# Designing a minibinder against RelE

The target is the addiction module toxin RelE from Bacillota.

Target sequence: MTRAFIQTAEFSRNWDRLGFDDEDLRLLELDIMKHPDKYPVMQGTGGLRKARVALENKGKSGGARVCYVDFVFAETVYLITVFGKKEKANLSKEERNNIKKVIEALKKSLGGE

Starting binder: GYLKVTVRDSKGNSVTGTVSKKDERPIYAEVNDNIRVTLFYDPEEGKAKAIVRDKDGKELARFTGLEDDPIVTIRIVDD

Predicted structure:
Amino acid sequence: MTRAFIQTAEFSRNWDRLGFDDEDLRLLELDIMKHPDKYPVMQGTGGLRKARVALENKGKSGGARVCYVDFVFAETVYLITVFGKKEKANLSKEERNNIKKVIEALKKSLGGE
Amino acid sequence: GYLKVTVRDSKGNSVTGTVSKKDERPIYAEVNDNIRVTLFYDPEEGKAKAIVRDKDGKELARFTGLEDDPIVTIRIVDD
């Protein structure tokens, strides 16, 4: 099975800042591909999911949250952003509304409209 | 505005290209024997685009620049 994973510039900057590398990214990608429903859709976003990712060098309370959307019809996952568990607990209602608009635009650009 | 795209396969092969309003020349590149990239500027939409296809012409991915100065990485992943 082949899937495309598209990293935004924000995701790439934050992934590096948090100390993740390419091996960590490959493990996340395989997890998403093997378990498409493991991470539920966040309310009010139109498809955004939040995956929990542990850092290798941290205890079990360390880690990050990856926000992504899976456009199944296009066999494409967008890795939208990532943030540390301790720097941000969750997205605000305003942030979720803005992400919904972004997801709608991305769906259109992929030929969903 | 411009779009800088890196396309990678699962084995570490990659290509990087840039297209902009100032240099609209299309870029055609191969990541490996199977993966082809076309990077171009669409003057009707005013947006830079990347299309990734396999050797048979099947589209594997596409990206359209949504903002000025987008930098993206497209990874083609096989399980």

All structures and binding effects here, however plausible, are computed predictions rather than measurements.

## Design 1

Problem: The starting binder is our template, the best design so far. Would Thr73→Val tighten or loosen its predicted grip?

Solution: Neither, likely. Both residues, in binder strand 7, lie against target Gln7 and hydrogen-bond to it backbone to backbone. The threonine hydroxyl seems dispensable. We keep the template.

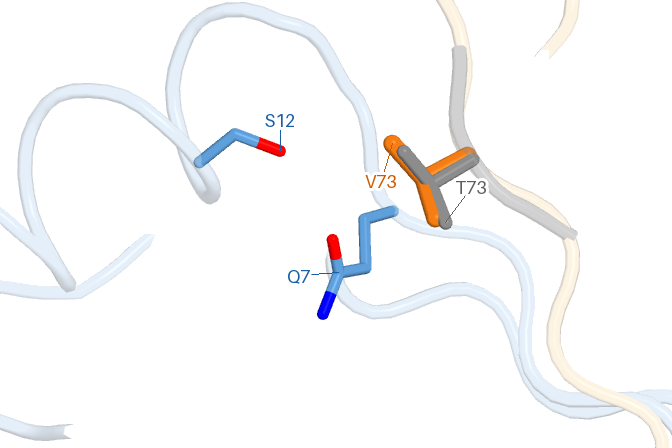
Thr73→Val near target Gln7 and Ser12, with the old side chain gray, the new one orange and target residues blue. Each close-up shows one of several predicted models, with close polar atoms joined by dashes; some don't hold up in repeat predictions, and the text doesn't count them.

## Design 2

Problem: Suppose someone swaps in Lys22→Gly. Is that a predicted upgrade for binding?

Solution: No, more of a wash. Neither residue keeps in touch with the target from this binder loop, so the template stays.

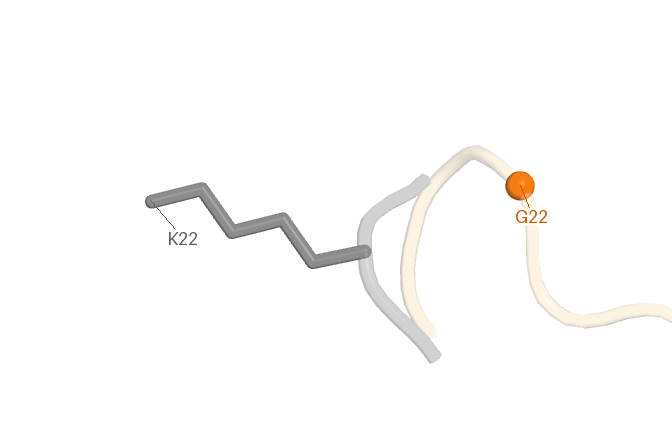
Lys22→Gly, with the old binder overlaid on the new pose and no target residue nearby.

## Design 3

Problem: How does Leu60→Phe fare against the template in the predictions?

Solution: Far worse. Leucine, in binder strand 6, grazes target Ala4 and Thr76. Phenylalanine also brushes target Ala74 and Glu75, and binder Thr64 gains a hydrogen bond to target Ser109. These contacts do not explain the loss, though the ring may fit poorly. We keep leucine.

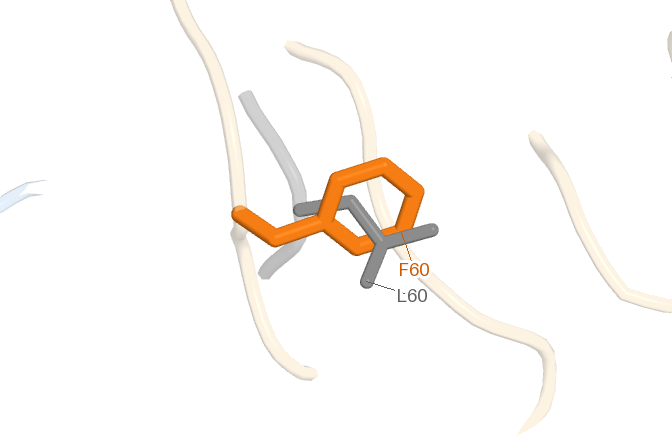
Leu60→Phe, with no target residue close enough to draw.

## Design 4

Problem: Would Val77→Ala tighten or loosen the modelled grip?

Solution: Loosen it greatly. Valine, in binder strand 7, nestles against target Phe5 and Met33. Alanine retains Phe5 and the backbone bond to target Arg3 but loses Met33, probably leaving a hydrophobic patch underfilled. New contacts elsewhere, including a salt bridge from binder Arg75 to target Asp22, do not compensate. Valine stays.

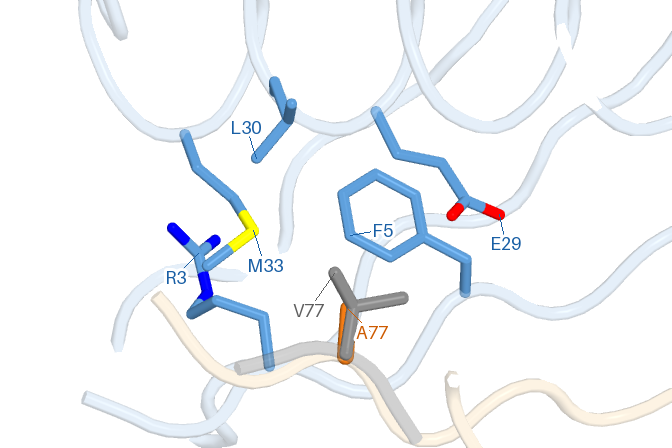
Val77→Ala among target Arg3, Phe5 and Met33.

## Design 5

Problem: Suppose we try Arg62→Val. Should we expect an upgrade?

Solution: No, a predicted downgrade. Arginine, in binder strand 6, skims target Ile6, Tyr78, Ser109 and Leu110. Valine loses Ser109, while binder Lys58 gains a salt bridge to target Glu75. Such faint changes leave the cause unclear. We keep arginine.

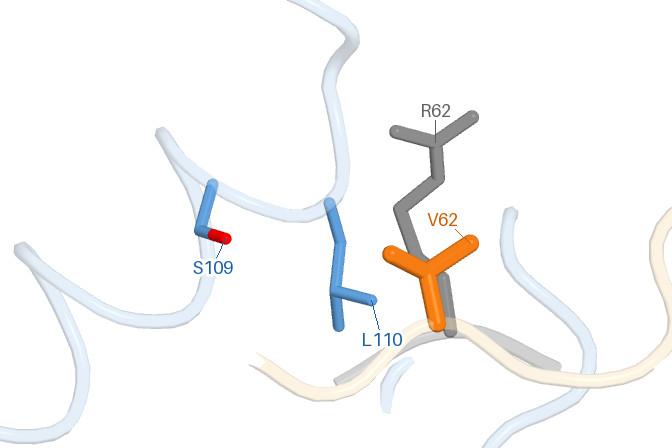
Arg62→Val beside target Ser109 and Leu110.

## Design 6

Problem: How is Ile74→Leu predicted to fare against the template?

Solution: Far worse. Isoleucine, in binder strand 7, rests against target Ile6; with leucine, the binder cannot be placed reliably. The two are isomers, so shape presumably matters: isoleucine branches next to the backbone, which suits strands. It stays.

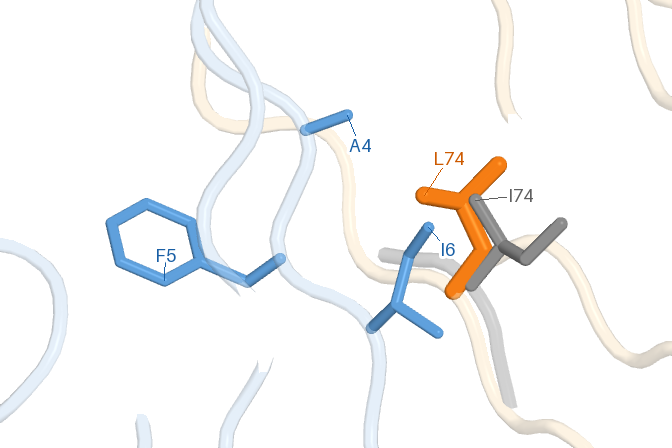
Ile74→Leu near target Ala4, Phe5 and Ile6.

## Design 7

Problem: Would Phe63→Val tighten or loosen the computed grip?

Solution: Tighten it greatly. Phenylalanine, in binder strand 6, contacts target Ile6 and Tyr78, whereas valine keeps only Ile6. Yet binder Val72 now meets that same Ile6, binder Asp69 reaches target Thr8, and binder Asp78 gains a hydrogen bond involving backbone with target Arg26. Removing the bulky ring may let the surfaces settle together. This becomes the template.

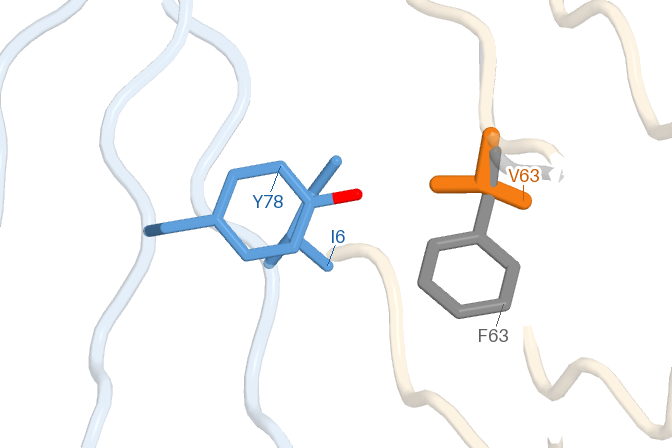
Phe63→Val beside target Ile6 and Tyr78.

## Design 8

Problem: Suppose someone introduces Ala61→Leu. Is that an upgrade for predicted binding?

Solution: No, a large downgrade. Alanine, in binder strand 6, just reaches target Ala4, and the leucine variant finds no convincing placement. There is probably too little room for a larger side chain. We keep alanine.

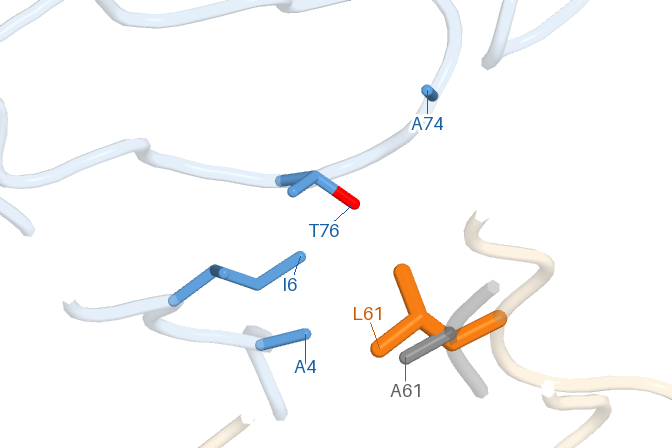
Ala61→Leu, overlaid on the earlier pose, near target Ala4, Ile6, Ala74 and Thr76.

## Design 9

Problem: How does Asp69→Gln compare with the template in predicted binding?

Solution: It fares better. Both residues lean on target Thr8 from a binder loop, so the contacts alone do not explain the gain. A neutral amide may be easier to accommodate than a carboxylate near the target's nonpolar Val102 and Leu106. Gln69 joins Val63 in the template.

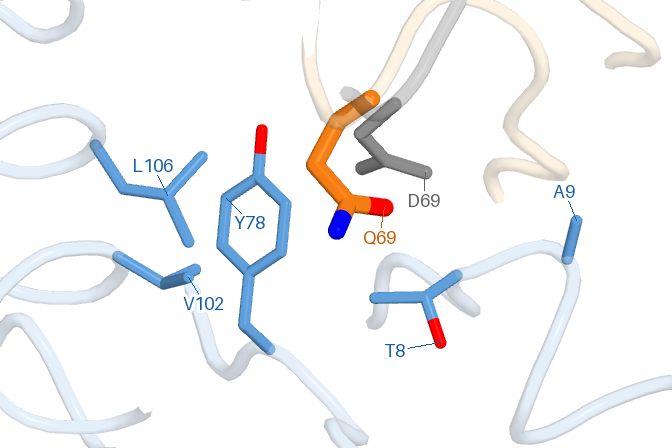
Asp69→Gln near target Thr8, Val102 and Leu106.

## Design 10

Problem: Would Asp79→Thr tighten or loosen the predicted hold?

Solution: Neither, likely. At the binder's C-terminus, threonine preserves the hydrogen bonds to the backbone of target Met1 and the contact with target Met33, losing only the packing against Met1. The negative side chain seems unnecessary. The template stands.

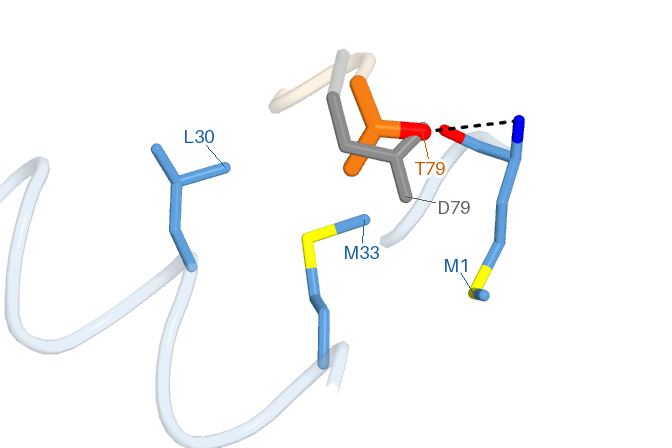
Asp79→Thr near target Met1, Leu30 and Met33.

## Design 11

Problem: Suppose we swap in Arg62→Glu. Is an upgrade predicted?

Solution: No, more of a wash. Binder Arg62 now grazes target Ile6, Ser109 and Leu110; glutamate grazes only Leu110. Positive charge therefore seems inessential. Since valine did worse, albeit on an earlier template, this position may prefer a long polar side chain. Arginine stays.

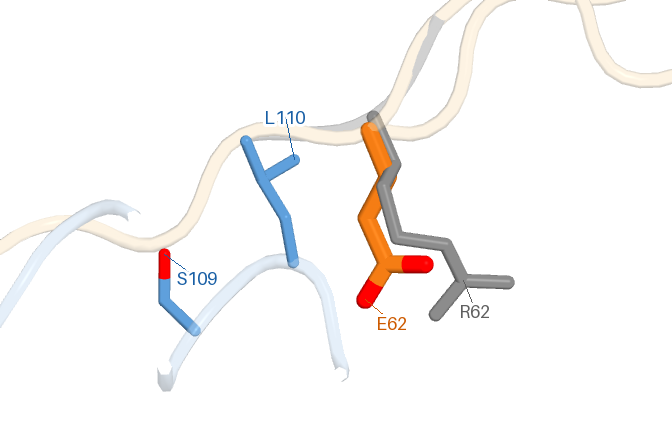
Arg62→Glu beside target Ser109 and Leu110.

## Design 12

Problem: How does Asp78→Gln fare against the template, as modelled?

Solution: About equally. At the end of binder strand 7, glutamine retains the hydrogen bond to target Thr2 and adds packing there, but loses the bond to target Arg26. Binder Ile71 also meets target Ala9. Gains and losses may cancel, and we keep aspartate.

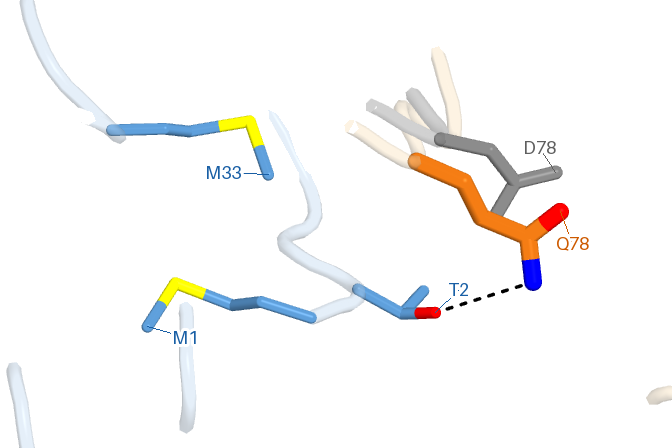
Asp78→Gln near target Met1, Thr2 and Met33.

## Design 13

Problem: Would Leu66→Tyr tighten or loosen the expected grip?

Solution: Loosen it. From a binder loop, leucine tucks against Ala105, Leu106 and Ser109 on a target helix. Tyrosine retains only Ser109, suggesting that its long, flat side chain fits this largely nonpolar patch poorly. Leucine stays.

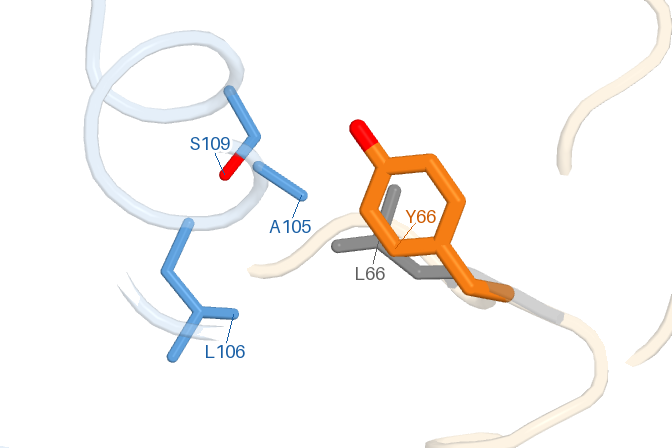
Leu66→Tyr beside target Ala105, Leu106 and Ser109.

## Design 14

Problem: Suppose someone tries Asp78→Tyr. Would predicted binding get an upgrade?

Solution: No, it is roughly a wash. Tyrosine lies against target Thr2 but gives up the hydrogen bonds to Thr2 and target Arg26, while binder Ile71 again meets target Ala9. Those bonds appear replaceable. The template is unchanged.

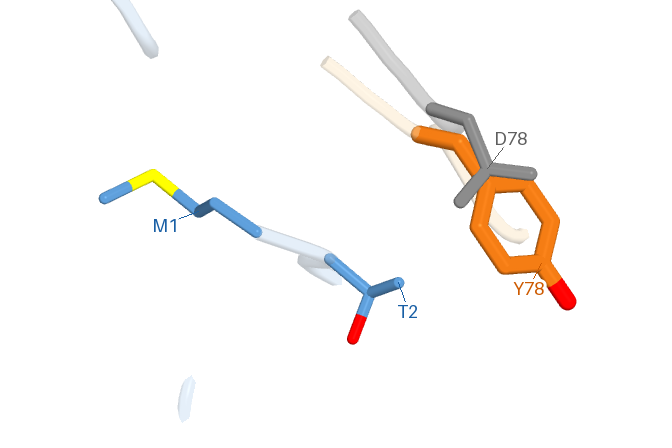
Asp78→Tyr near target Met1 and Thr2.

## Design 15

Problem: How is Asp79→Ala expected to fare against the template?

Solution: About equally. Alanine loses the side-chain hydrogen bond and packing with target Met1, but keeps their backbone pairing and the contact with target Met33. As with threonine, the backbone seems to do most of the work. We keep aspartate.

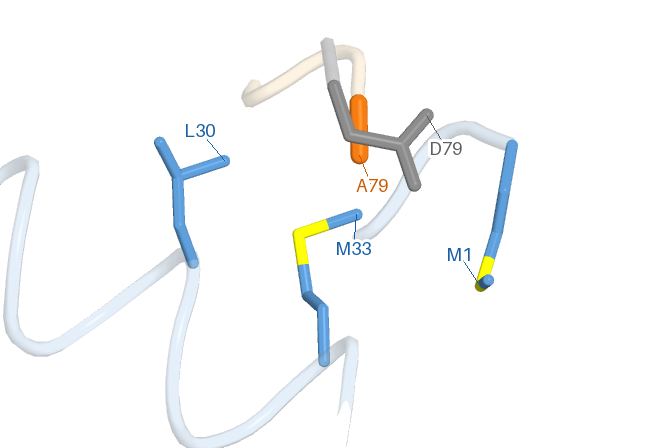
Asp79→Ala near target Met1, Leu30 and Met33.

## Design 16

Problem: Would Gly17→Val tighten or loosen the modelled hold?

Solution: Loosen it greatly. Neither residue, in binder strand 2, makes lasting contact with the target, so the interface offers no explanation. The binder's own fold may need glycine's small size or backbone freedom. Glycine stays.

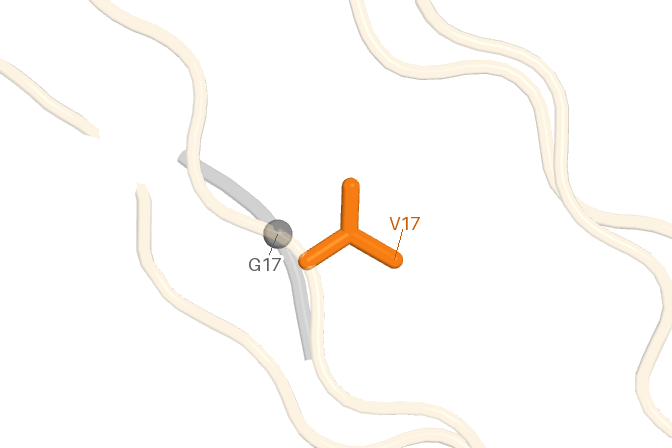
Gly17→Val, with no target residue close enough to draw.

## Design 17

Problem: Suppose we substitute Asp78→Glu. Is that a predicted upgrade?

Solution: No, another wash. The longer acid keeps the bond to target Arg26 and trades the hydrogen bond to target Thr2 for packing. Neither length nor charge seems decisive at this binder position. The template stands.

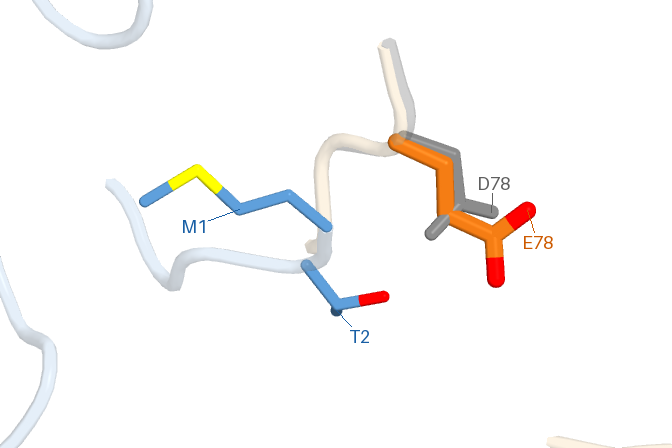
Asp78→Glu near target Met1 and Thr2.

## Design 18

Problem: How does Arg75→Glu fare against the template in the predictions?

Solution: Far worse. Arginine, in binder strand 7, lies along target Leu25 and Glu29, forming a salt bridge with the latter and a backbone bond with target Phe5. With glutamate the binder shifts: the residue bonds to target Arg3 instead and contacts Phe5, Met33 and the like-charged Glu29. Exchanging attraction for repulsion probably upsets the strand pairing. We keep arginine.

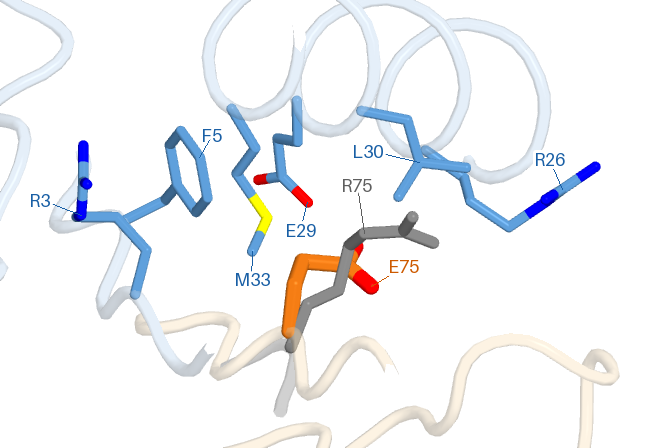
Arg75→Glu near target Arg3, Phe5, Glu29 and Met33, with the old binder overlaid on the new pose.

## Design 19

Problem: Would Arg8→Glu tighten or loosen the predicted grip?

Solution: Neither, likely. Arg8, in binder strand 1, forms a salt bridge with target Asp22 in the starting design but only brushes it in the template. Glutamate makes no lasting contact, so reversing this peripheral charge apparently costs little. Arginine stays.

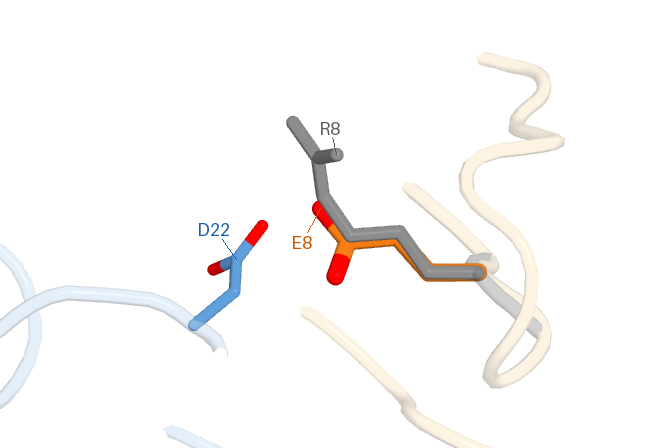
Arg8→Glu near target Asp22.

## What the predictions favor

The best design carries Phe63→Val + Asp69→Gln. It is predicted to bind far better than the start, with a confidently modelled interface.

Final binder: GYLKVTVRDSKGNSVTGTVSKKDERPIYAEVNDNIRVTLFYDPEEGKAKAIVRDKDGKELARVTGLEDQPIVTIRIVDD

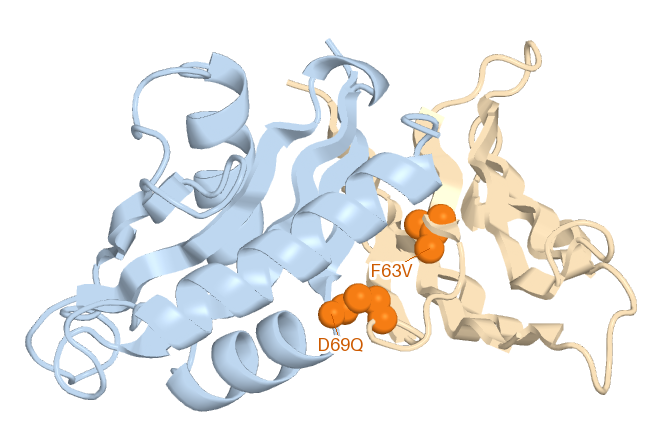
The final complex, with the target pale blue, the binder pale orange and the mutated side chains as orange spheres.

The predictions favor a binder strand that pairs with the target's N-terminal stretch: binder residues 73, 75, 77 and 79 make backbone bonds to target Gln7, Phe5, Arg3 and Met1, respectively. Along it, they favor isoleucine at 74 against target Ile6, arginine at 75 opposite target Glu29, and valine at 77 to cover target Phe5 and Met33.

Beside that strand, the binder does best with compact Val63 against target Ile6, Leu66 against target Ala105 and Leu106, and neutral Gln69 at target Thr8. Binder positions 8, 22, 73, 78 and 79 tolerate the mutations tried, and 62 accepts either charge.

The predictions argue against extra bulk at binder positions 17, 60, 61, 63 and 66, valine at 62, leucine at 74, alanine at 77, and a negative charge at 75 facing target Glu29.